# A Minibinder on a Bacillaceae SIMPL Domain-Containing Protein, Residue by Residue

The target is a SIMPL domain-containing protein from Bacillaceae.

Target sequence: MRRDPQFFRQPSLSPVKPAGNTLLVIGEGTISAAPDQAKIILGATTENKSVSEAQQENAAVINRIISAIANLGVPESAIQTVTYRVEPQYDYVEGRQVFRNYLVTHLLQITLDQVELTGRIVDAAVASGANSISSIQFTLKDESAGKNRALALAVKNAQEKARAITNSLSVNLNETPFKIKELFPDGVPRPRVYAMESSTTPIQTGTLSISAVVEAEFSYV

Starting binder sequence: MIELRRDPRTGKYYVFLEEIPYGIDEEERELFRYILKGEVEVTEETWRRLLEILLRYPERFLRR

Structure prediction before any mutation:
């Protein structure tokens, strides 16, 4: 009975040179999550020929808005000024620019951990005199766990691509990449859910995507 | 135009001013210069002071 020797490891006396038998893929991973935070930007715009009177009227409206929102259980720490602007307004009379009045704009950001309150917050603000609703954005308070899950999926996706390539070439993939790089470490841009300006219609939050992208280099034999 | 704006990334406030007006008190003018250089933290007290100055000279700050 004859038995040929099996292929044995031939010692490699040279350094490994990955550039010879390597491939590079981009892996992508995405998870879905329900928003757990809303950020609402709203406020008041007031006008007067006296800038001081426009400012005083604006402050009165803003204080009413803050009080109404606080009565709904939103702490003061969740309400922040994001814009305060004072600017002149002009009319055109017979082709000439004529001063009309001053416009004072004050926008607040309200951060809600109870996204279901968004509609009630907007309604209370409008009832209190809010006439500027700039945006409503739904997001996640902490994306880190979701980002790590997305990264794991991105690496798995890169491995799947590498396997598809090496199978098509009839070569053997080393499943562990010898180099891996996270792309867009600050986050891949994603769509946000935005509501209509000045609308009091019930707001649907939907779901958010958290994505990660990796560049992975693999060797094969 | 004068505008106070919060940077959402850092939480810091910035003031945007089209032009530092002339003809105001030199001490007040220097306050505006420091803000544009980013050397003065924009706090509630600083903003209140800027608004107070603006309300005394609205035509010099707000109209062109």
């Amino acid at each position: 009975m004859r038995r040929d020797p099996q292929f044995f490891r031939q010692p490699s006396l040279s350094p490994v040179k990955p550039a010879g038998n390597t491939l590079l893929v981009i892996g992508e991973g995405t998870i879905s999550a329900a928003p757990d935070q809303a950020k609402i930007i709203l406020g008041a715009t007031t006008e007067n020929k006296s800038v001081s009177e426009a400012q005083q009227e604006n402050a009165a409206v803003i204080n009413r808005i803050i009080s109404a929102i606080a009565n709904l259980g939103v702490p003061e720490s969740a309400i922040q000024t994001v814009t305060y602007r004072v600017e002149p307004q002009y009319d055109y009379v017979e082709g000439r620019q004529v001063f009309r009045n001053y416009l004072v704009t004050h926008l607040l950001q309200i951060t809600l951990d109870q996204v279901e309150l968004t509609g009630r917050i907007v309604d209370a603000a409008v009832a209190s005199g809010a006439n500027s609703i700039s945006s409503i954005q739904f997001t996640l308070k902490d994306e880190s766990a979701g980002k790590n899950r997305a990264l794991a999926l991105a690496v798995k996706n890169a491995q799947e691509k590498a396997r598809a390539i090496t199978n098509s070439l009839s070569v053997n993939l080393n499943e562990t990449p010898f180099k891996i790089k996270e792309l867009f470490p600050d986050g891949v841009p994603r769509p946000r859910v935005y509501a209509m300006e000045s609308s009091t219609t019930p707001i649907q939050t939907g779901t958010l995507s958290i994505s990660a992208v990796v560049e992975a280099e693999f060797s094969y034999v | 135009m004068i505008e106070l704006r919060r940077d959402p990334r850092t939480g810091k406030y910035y003031v945007f001013l089209e032009e530092i007006p002339y003809g105001i008190d030199e001490e007040e003018r220097e306050l505006f210069r420091y803000i544009l250089k980013g050397e003065v933290e924009v706090t509630e007290e600083t903003w209140r002071r800027l608004l107070e100055i603006l309300l005394r000279y609205p035509e010099r700050f707000l109209r062109r």

Every structure, contact and binding effect described here comes out of a computer model; none has been measured in a laboratory.

## The C-terminal loop and the first strand

The first mutant carries one swap, L62F, in the loop that ends the binder. In the starting design, L62 rests against the target's V51, V86 and Y102, a mostly greasy patch with one aromatic ring. Phenylalanine stays hydrophobic but is larger and aromatic. The swap is predicted to be beneficial, so F62 is carried forward. In the model F62 keeps V86 and Y102, gives up V51 and gains P88. A likely reason is that the bigger, flat ring suits a surface made of a proline, a valine and a tyrosine.

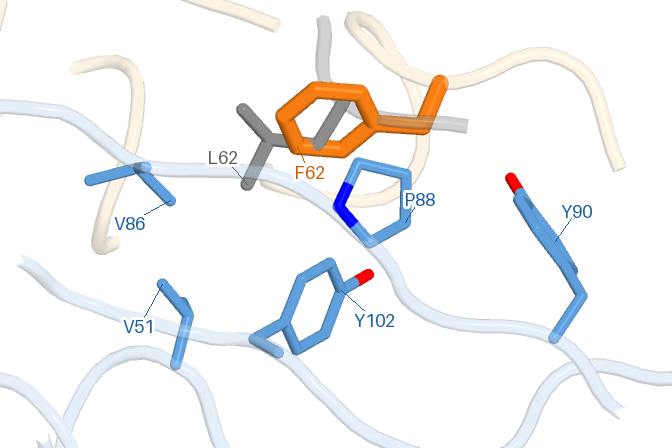
L62F in close-up, with the old side chain in gray, the new one in orange and the target's V51, V86, P88 and Y102 in blue. Only one of the repeated predictions is pictured each time, with dashes for its possible hydrogen bonds; only those that persist from model to model count as bonds in the text.

The next mutant moves to strand 1 with L4M. L4 pairs with the target's Y84 through a backbone-to-backbone hydrogen bond, and its side chain also lies against Y84. Methionine is similar in size and still hydrophobic, but more flexible. The swap is predicted to be neutral, and L4 stays in the running best. M4 keeps the backbone pairing, while its side chain no longer makes a clear contact with Y84. The exchange of one greasy side chain for another probably changes too little to matter by itself.

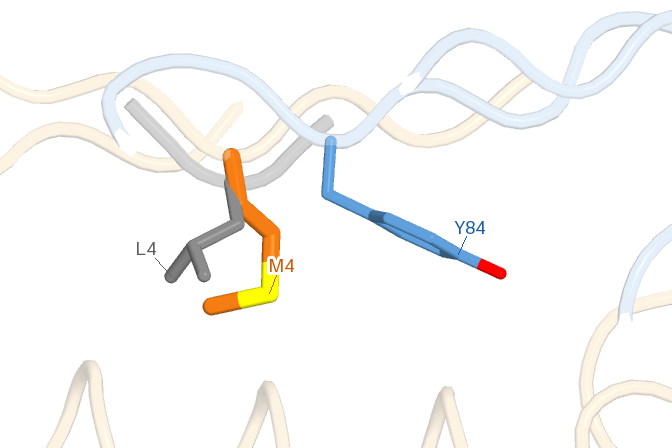
L4M in close-up beside the target's Y84.

Two swaps arrive together in the next mutant: E52R in helix 2 and F62L in the C-terminal loop. E52 has no steady contact with the target, whereas F62 touches V86, P88 and Y102. The pair comes out behind in the prediction, and neither swap is kept. R52 finds no steady contact either. L62 reaches V51 and Y102 but loses V86 and P88, and the backbone of the binder's L54 gains a hydrogen bond to the target's Q55. Since L62F was beneficial alone, undoing it probably accounts for some of the loss; the share that belongs to E52R is unknown.

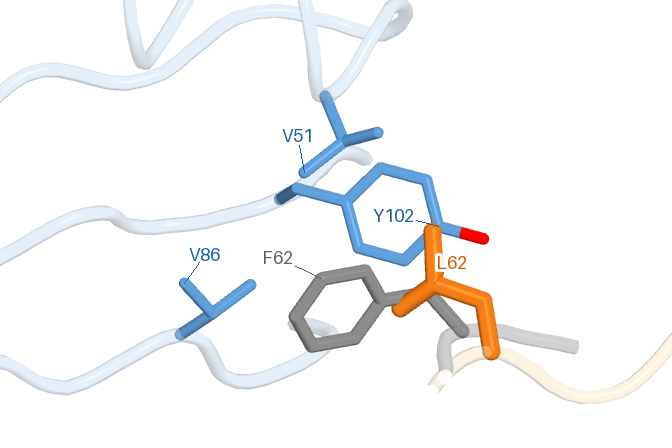
F62L in close-up, with the old binder laid onto the new pose, near the target's V51, V86 and Y102.

## Strand 1 facing R85 and V82, and the loop once more

Now a single swap on strand 1, E3H. E3 touches the target's T83 and R85, and its negative charge forms a salt bridge with R85. Histidine is a ring that is neutral or partly positive near neutral pH. Predicted affinity falls by a large margin, and E3 stays. The model cannot place this mutant with confidence, so there are no new contacts to read. The likeliest explanation is the loss of a negative charge opposite R85.

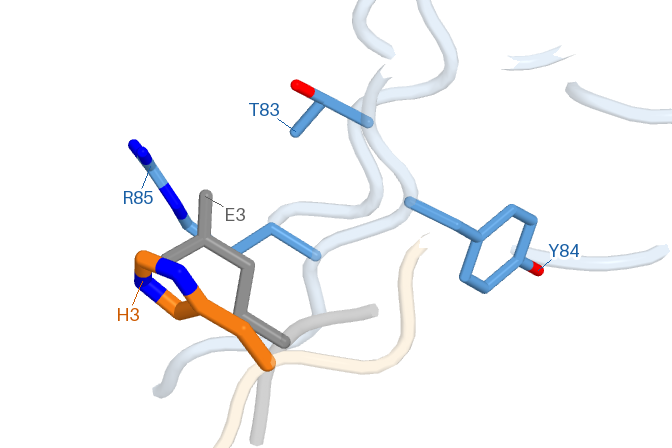
E3H in close-up, with the mutant laid onto the earlier design's pose, near the target's T83, Y84 and R85.

Two residues along the strand comes R5V. R5 has only a light contact with the target's V82, so little seems to hang on it. Valine removes the positive charge and much of the length, but is a comfortable residue in a strand. The swap is nevertheless predicted to be deleterious, and R5 remains. V5 grazes V82 and T83, slightly more than the arginine did, so the contacts do not explain the loss.

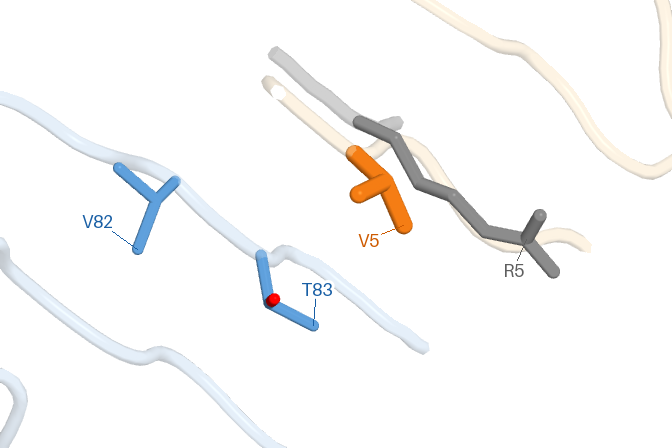
R5V in close-up beside the target's V82 and T83.

Back in the C-terminal loop, the next swap is F62W. F62 lies against V86, P88 and Y102, and tryptophan offers a still larger aromatic surface. This mutant is expected to reduce affinity, and F62 stays in the running best. W62 touches V51, V86 and Y102 but not P88, and the neighboring P58 loses its own contact with V51. One reading is that the extra bulk crowds P58 away from V51.

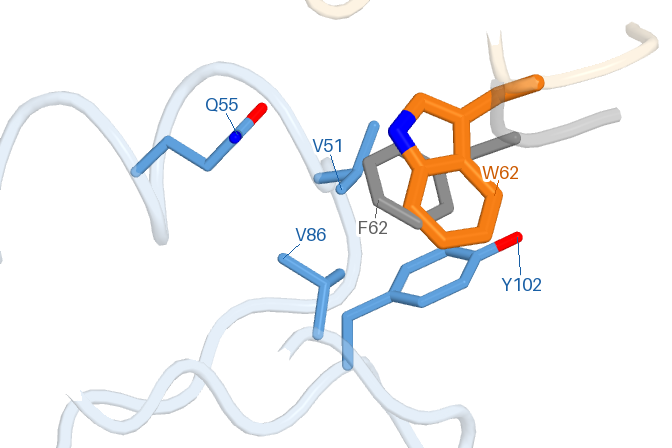
F62W in close-up, with the old binder laid onto the new pose, near the target's V51, Q55, V86 and Y102.

## Strand 1 and helix 2 together

The following mutant pairs E3R on strand 1 with L51I on helix 2. E3 holds the salt bridge with R85 and touches T83; L51 lies against Y84. The first swap reverses a charge, while the second only reshapes a greasy side chain. Together they fall far behind in the prediction, and both are dropped. Again no pose is reliable enough to yield contacts. Placing a positive arginine opposite the target's positive R85 is a plausible cause, but the contribution of L51I cannot be separated out.

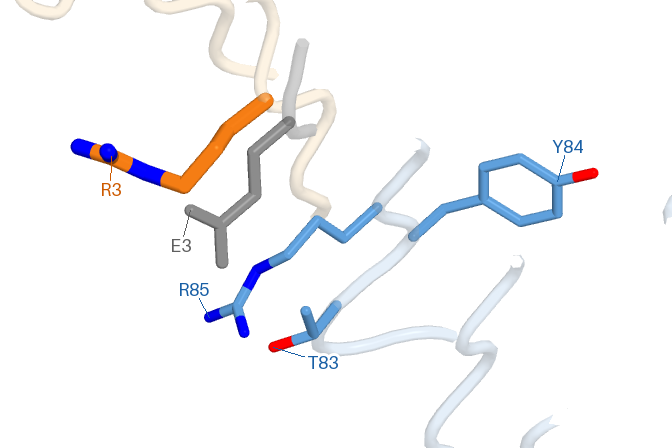
E3R in close-up, with the mutant laid onto the earlier design's pose, near the target's T83, Y84 and R85.

L4M returns, this time with L55I on helix 2. L4 has its backbone pairing and side-chain contact with Y84, and L55 touches the target's V51 and Q55. Both replacements are hydrophobic. Predicted affinity rises, and the running best now carries M4 and I55 as well as F62. M4 keeps its backbone bond to Y84. The backbone of I55 forms a hydrogen bond to the target's Q55, its side chain meets Y84, and the binder's R64 gains contact with Y102. Because L4M was neutral alone, L55I or the combination probably brings the gain.

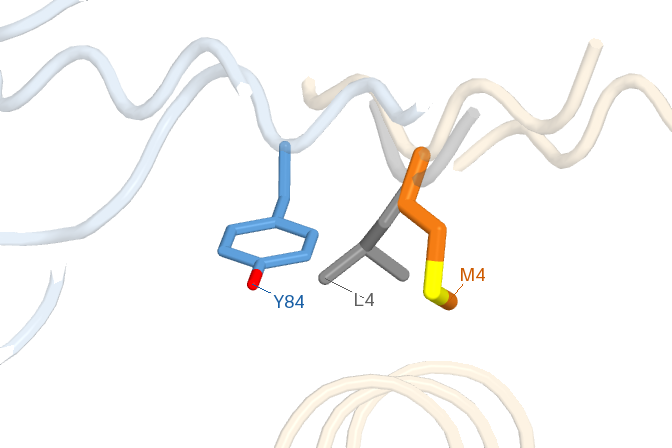
L4M in close-up beside the target's Y84.

Position 55 changes again with I55Q. I55 has its backbone bond to the target's Q55 and a side-chain contact with Y84. Glutamine exchanges a branched, greasy side chain for a longer, polar one. The swap comes out ahead in the prediction, and the binder's Q55 joins the running best. The listed contacts are unchanged: the same backbone bond to the target's Q55, the same touch on Y84. They therefore do not show where the gain comes from, though a polar side chain may simply be more at ease near a polar neighbor such as the target's Q55.

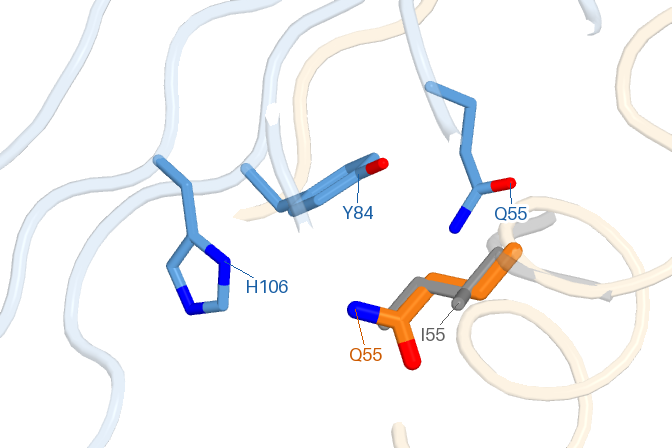
I55Q in close-up near the target's Q55, Y84 and H106.

The next mutant joins M1D, in the loop at the start of the binder, to M4Y on strand 1. M1 lies against R85 and E87, while M4 pairs with Y84 through its backbone and touches it with its side chain. One swap brings in a negative charge, the other a bulky aromatic ring. The pair is predicted to be strongly deleterious, so M1 and M4 stay. The model gives no dependable placement for either new residue. A negative D1 might be unwelcome near the target's E87, but the two effects cannot be told apart.

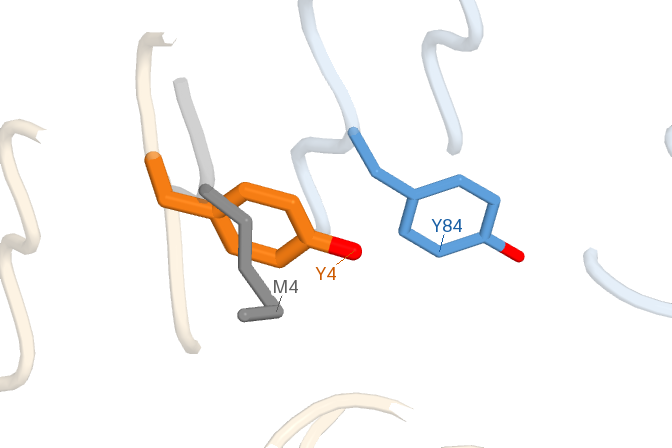
M4Y in close-up, with the mutant laid onto the earlier design's pose, beside the target's Y84.

## Position 5 on strand 1

R5H revisits a residue that, in the running best, only brushes V82 and T83. Histidine is shorter, with a ring able to form hydrogen bonds. Predicted affinity decreases, and R5 is retained. This happens even though the H5 side chain gains a hydrogen bond to the backbone of V82 and another to T83. The new bonds evidently do not make up for whatever arginine supplies in the model.

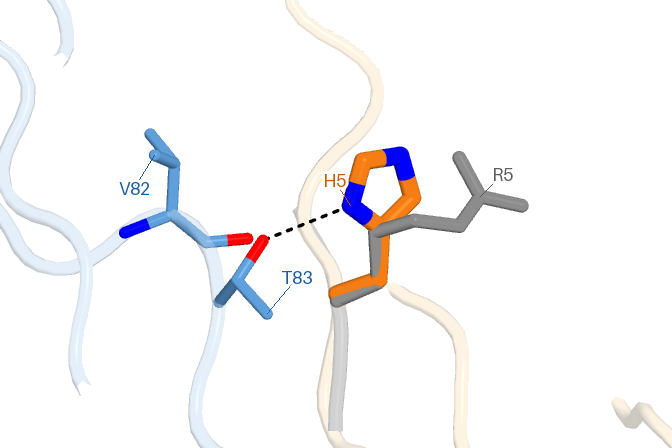
R5H in close-up beside the target's V82 and T83.

R5S starts from the same light contact with V82 and T83 and puts a small, uncharged, polar side chain there. It too is expected to reduce affinity, and R5 stays. S5 grazes the same two residues, so the contact list offers no explanation. The loss of arginine's length or charge is a reasonable suspicion.

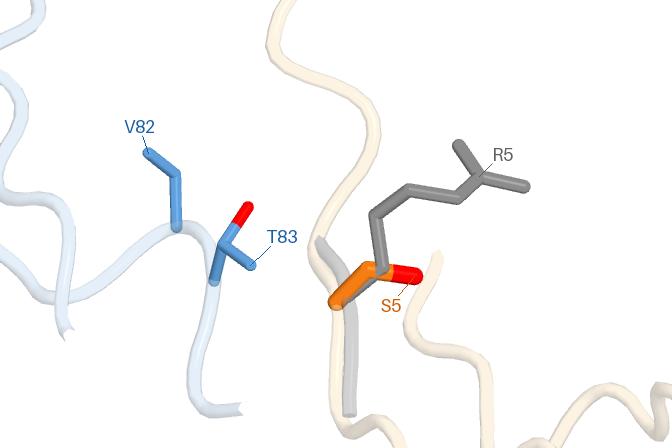
R5S in close-up beside the target's V82 and T83.

R5E keeps a fairly long side chain at this spot but turns its charge from positive to negative. The running best comes out far ahead of this mutant in the prediction, and R5 survives again. E5 has the same faint contacts with V82 and T83. The size of the drop hints that positive charge is favored here, although no contact shows what it answers to.

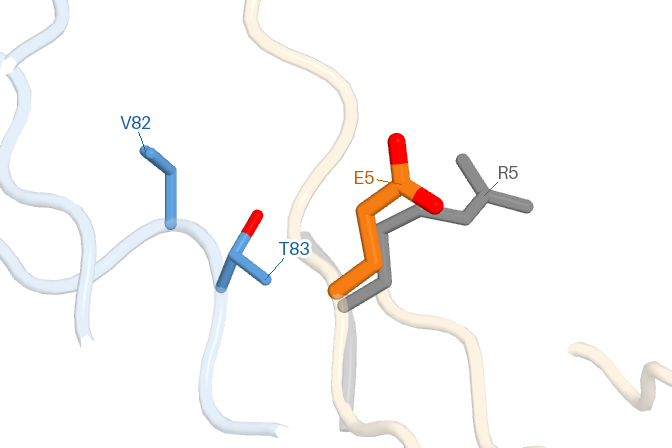
R5E in close-up beside the target's V82 and T83.

## Position 6 and its partners

The next mutant combines R6K on strand 1 with E59R in the loop after helix 2. R6 forms a hydrogen bond to Q80, lies against it, and pairs with V82 through its backbone; E59 forms a hydrogen bond to S52. Predicted affinity falls steeply, and neither swap is kept. K6 still bonds to Q80 and pairs with V82, while R59 loses the bond to S52 and only skims V51 and S52. The whole binder also shifts in the model. The lost E59 bond may contribute, but the two swaps cannot be weighed separately.

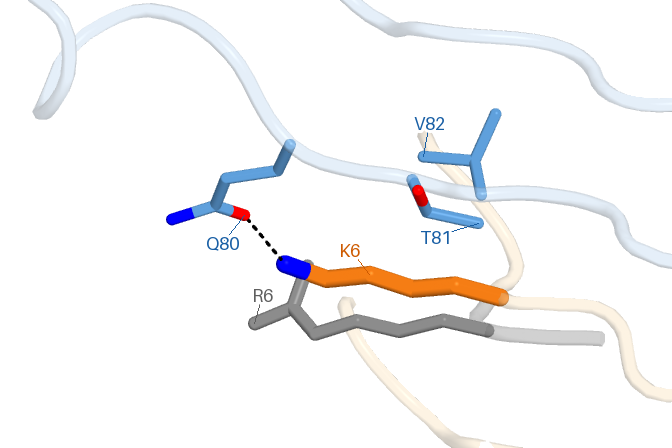
R6K in close-up near the target's Q80, T81 and V82.

R6K appears once more, now with E3D. E3 holds its salt bridge with R85, and R6 its bonds to Q80 and V82. Both swaps preserve charge: aspartate is a shorter acid, lysine a differently shaped base. The pair is nonetheless predicted to be strongly deleterious, and E3 and R6 remain. With no trustworthy pose, there are no new contacts to compare. Aspartate may be too short to serve R85 as well, but the blame cannot be divided.

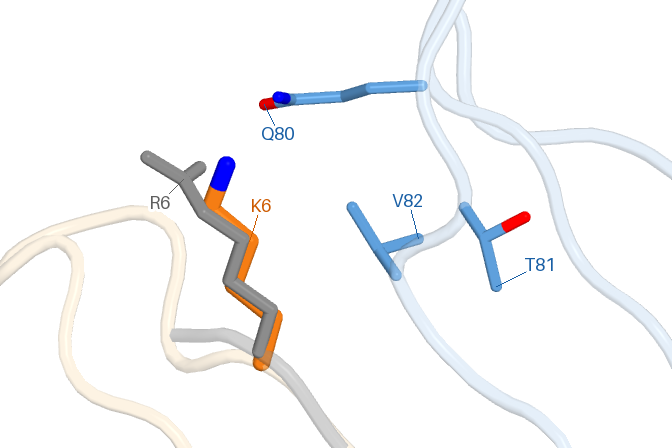
R6K in close-up, with the mutant laid onto the earlier design's pose, near the target's Q80, T81 and V82.

The overall best is therefore the design reached with I55Q. It differs from the start by L4M, L55Q and L62F, and its predicted affinity is far better.

Final binder sequence: MIEMRRDPRTGKYYVFLEEIPYGIDEEERELFRYILKGEVEVTEETWRRLLEILQRYPERFFRR

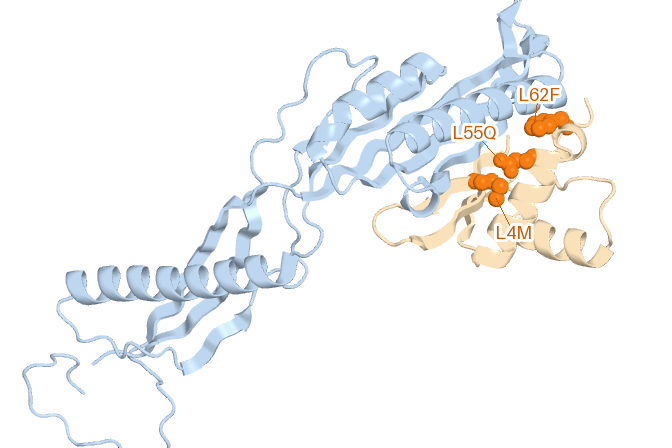
The whole final complex, with the target in pale blue, the binder in pale orange and the side chains that differ from the start as orange spheres.

## What this target wants from a binder

The predictions favor a first strand that pairs along the target's V82, Y84 and V86, supported by helix 2 and the C-terminal loop.

At position 3, they favor glutamate facing R85. Histidine alone is costly; arginine and aspartate also fail, though each came with a second swap. At position 5, keep arginine: valine, histidine, serine and especially glutamate all do worse, for reasons the contacts leave open. Arginine also looks the safer choice at position 6, but lysine was only tried in company.

Position 4 accepts leucine or methionine, while tyrosine is doubtful, having been tried only alongside M1D. At position 55, glutamine is favored over isoleucine. At position 62, a phenylalanine against V86, P88 and Y102 is favored over both the smaller leucine and the larger tryptophan.

Avoid, above all, giving up the negative charge opposite R85 or placing one at position 5. And do not judge a swap by its contacts alone: H5 gains hydrogen bonds and still falls behind.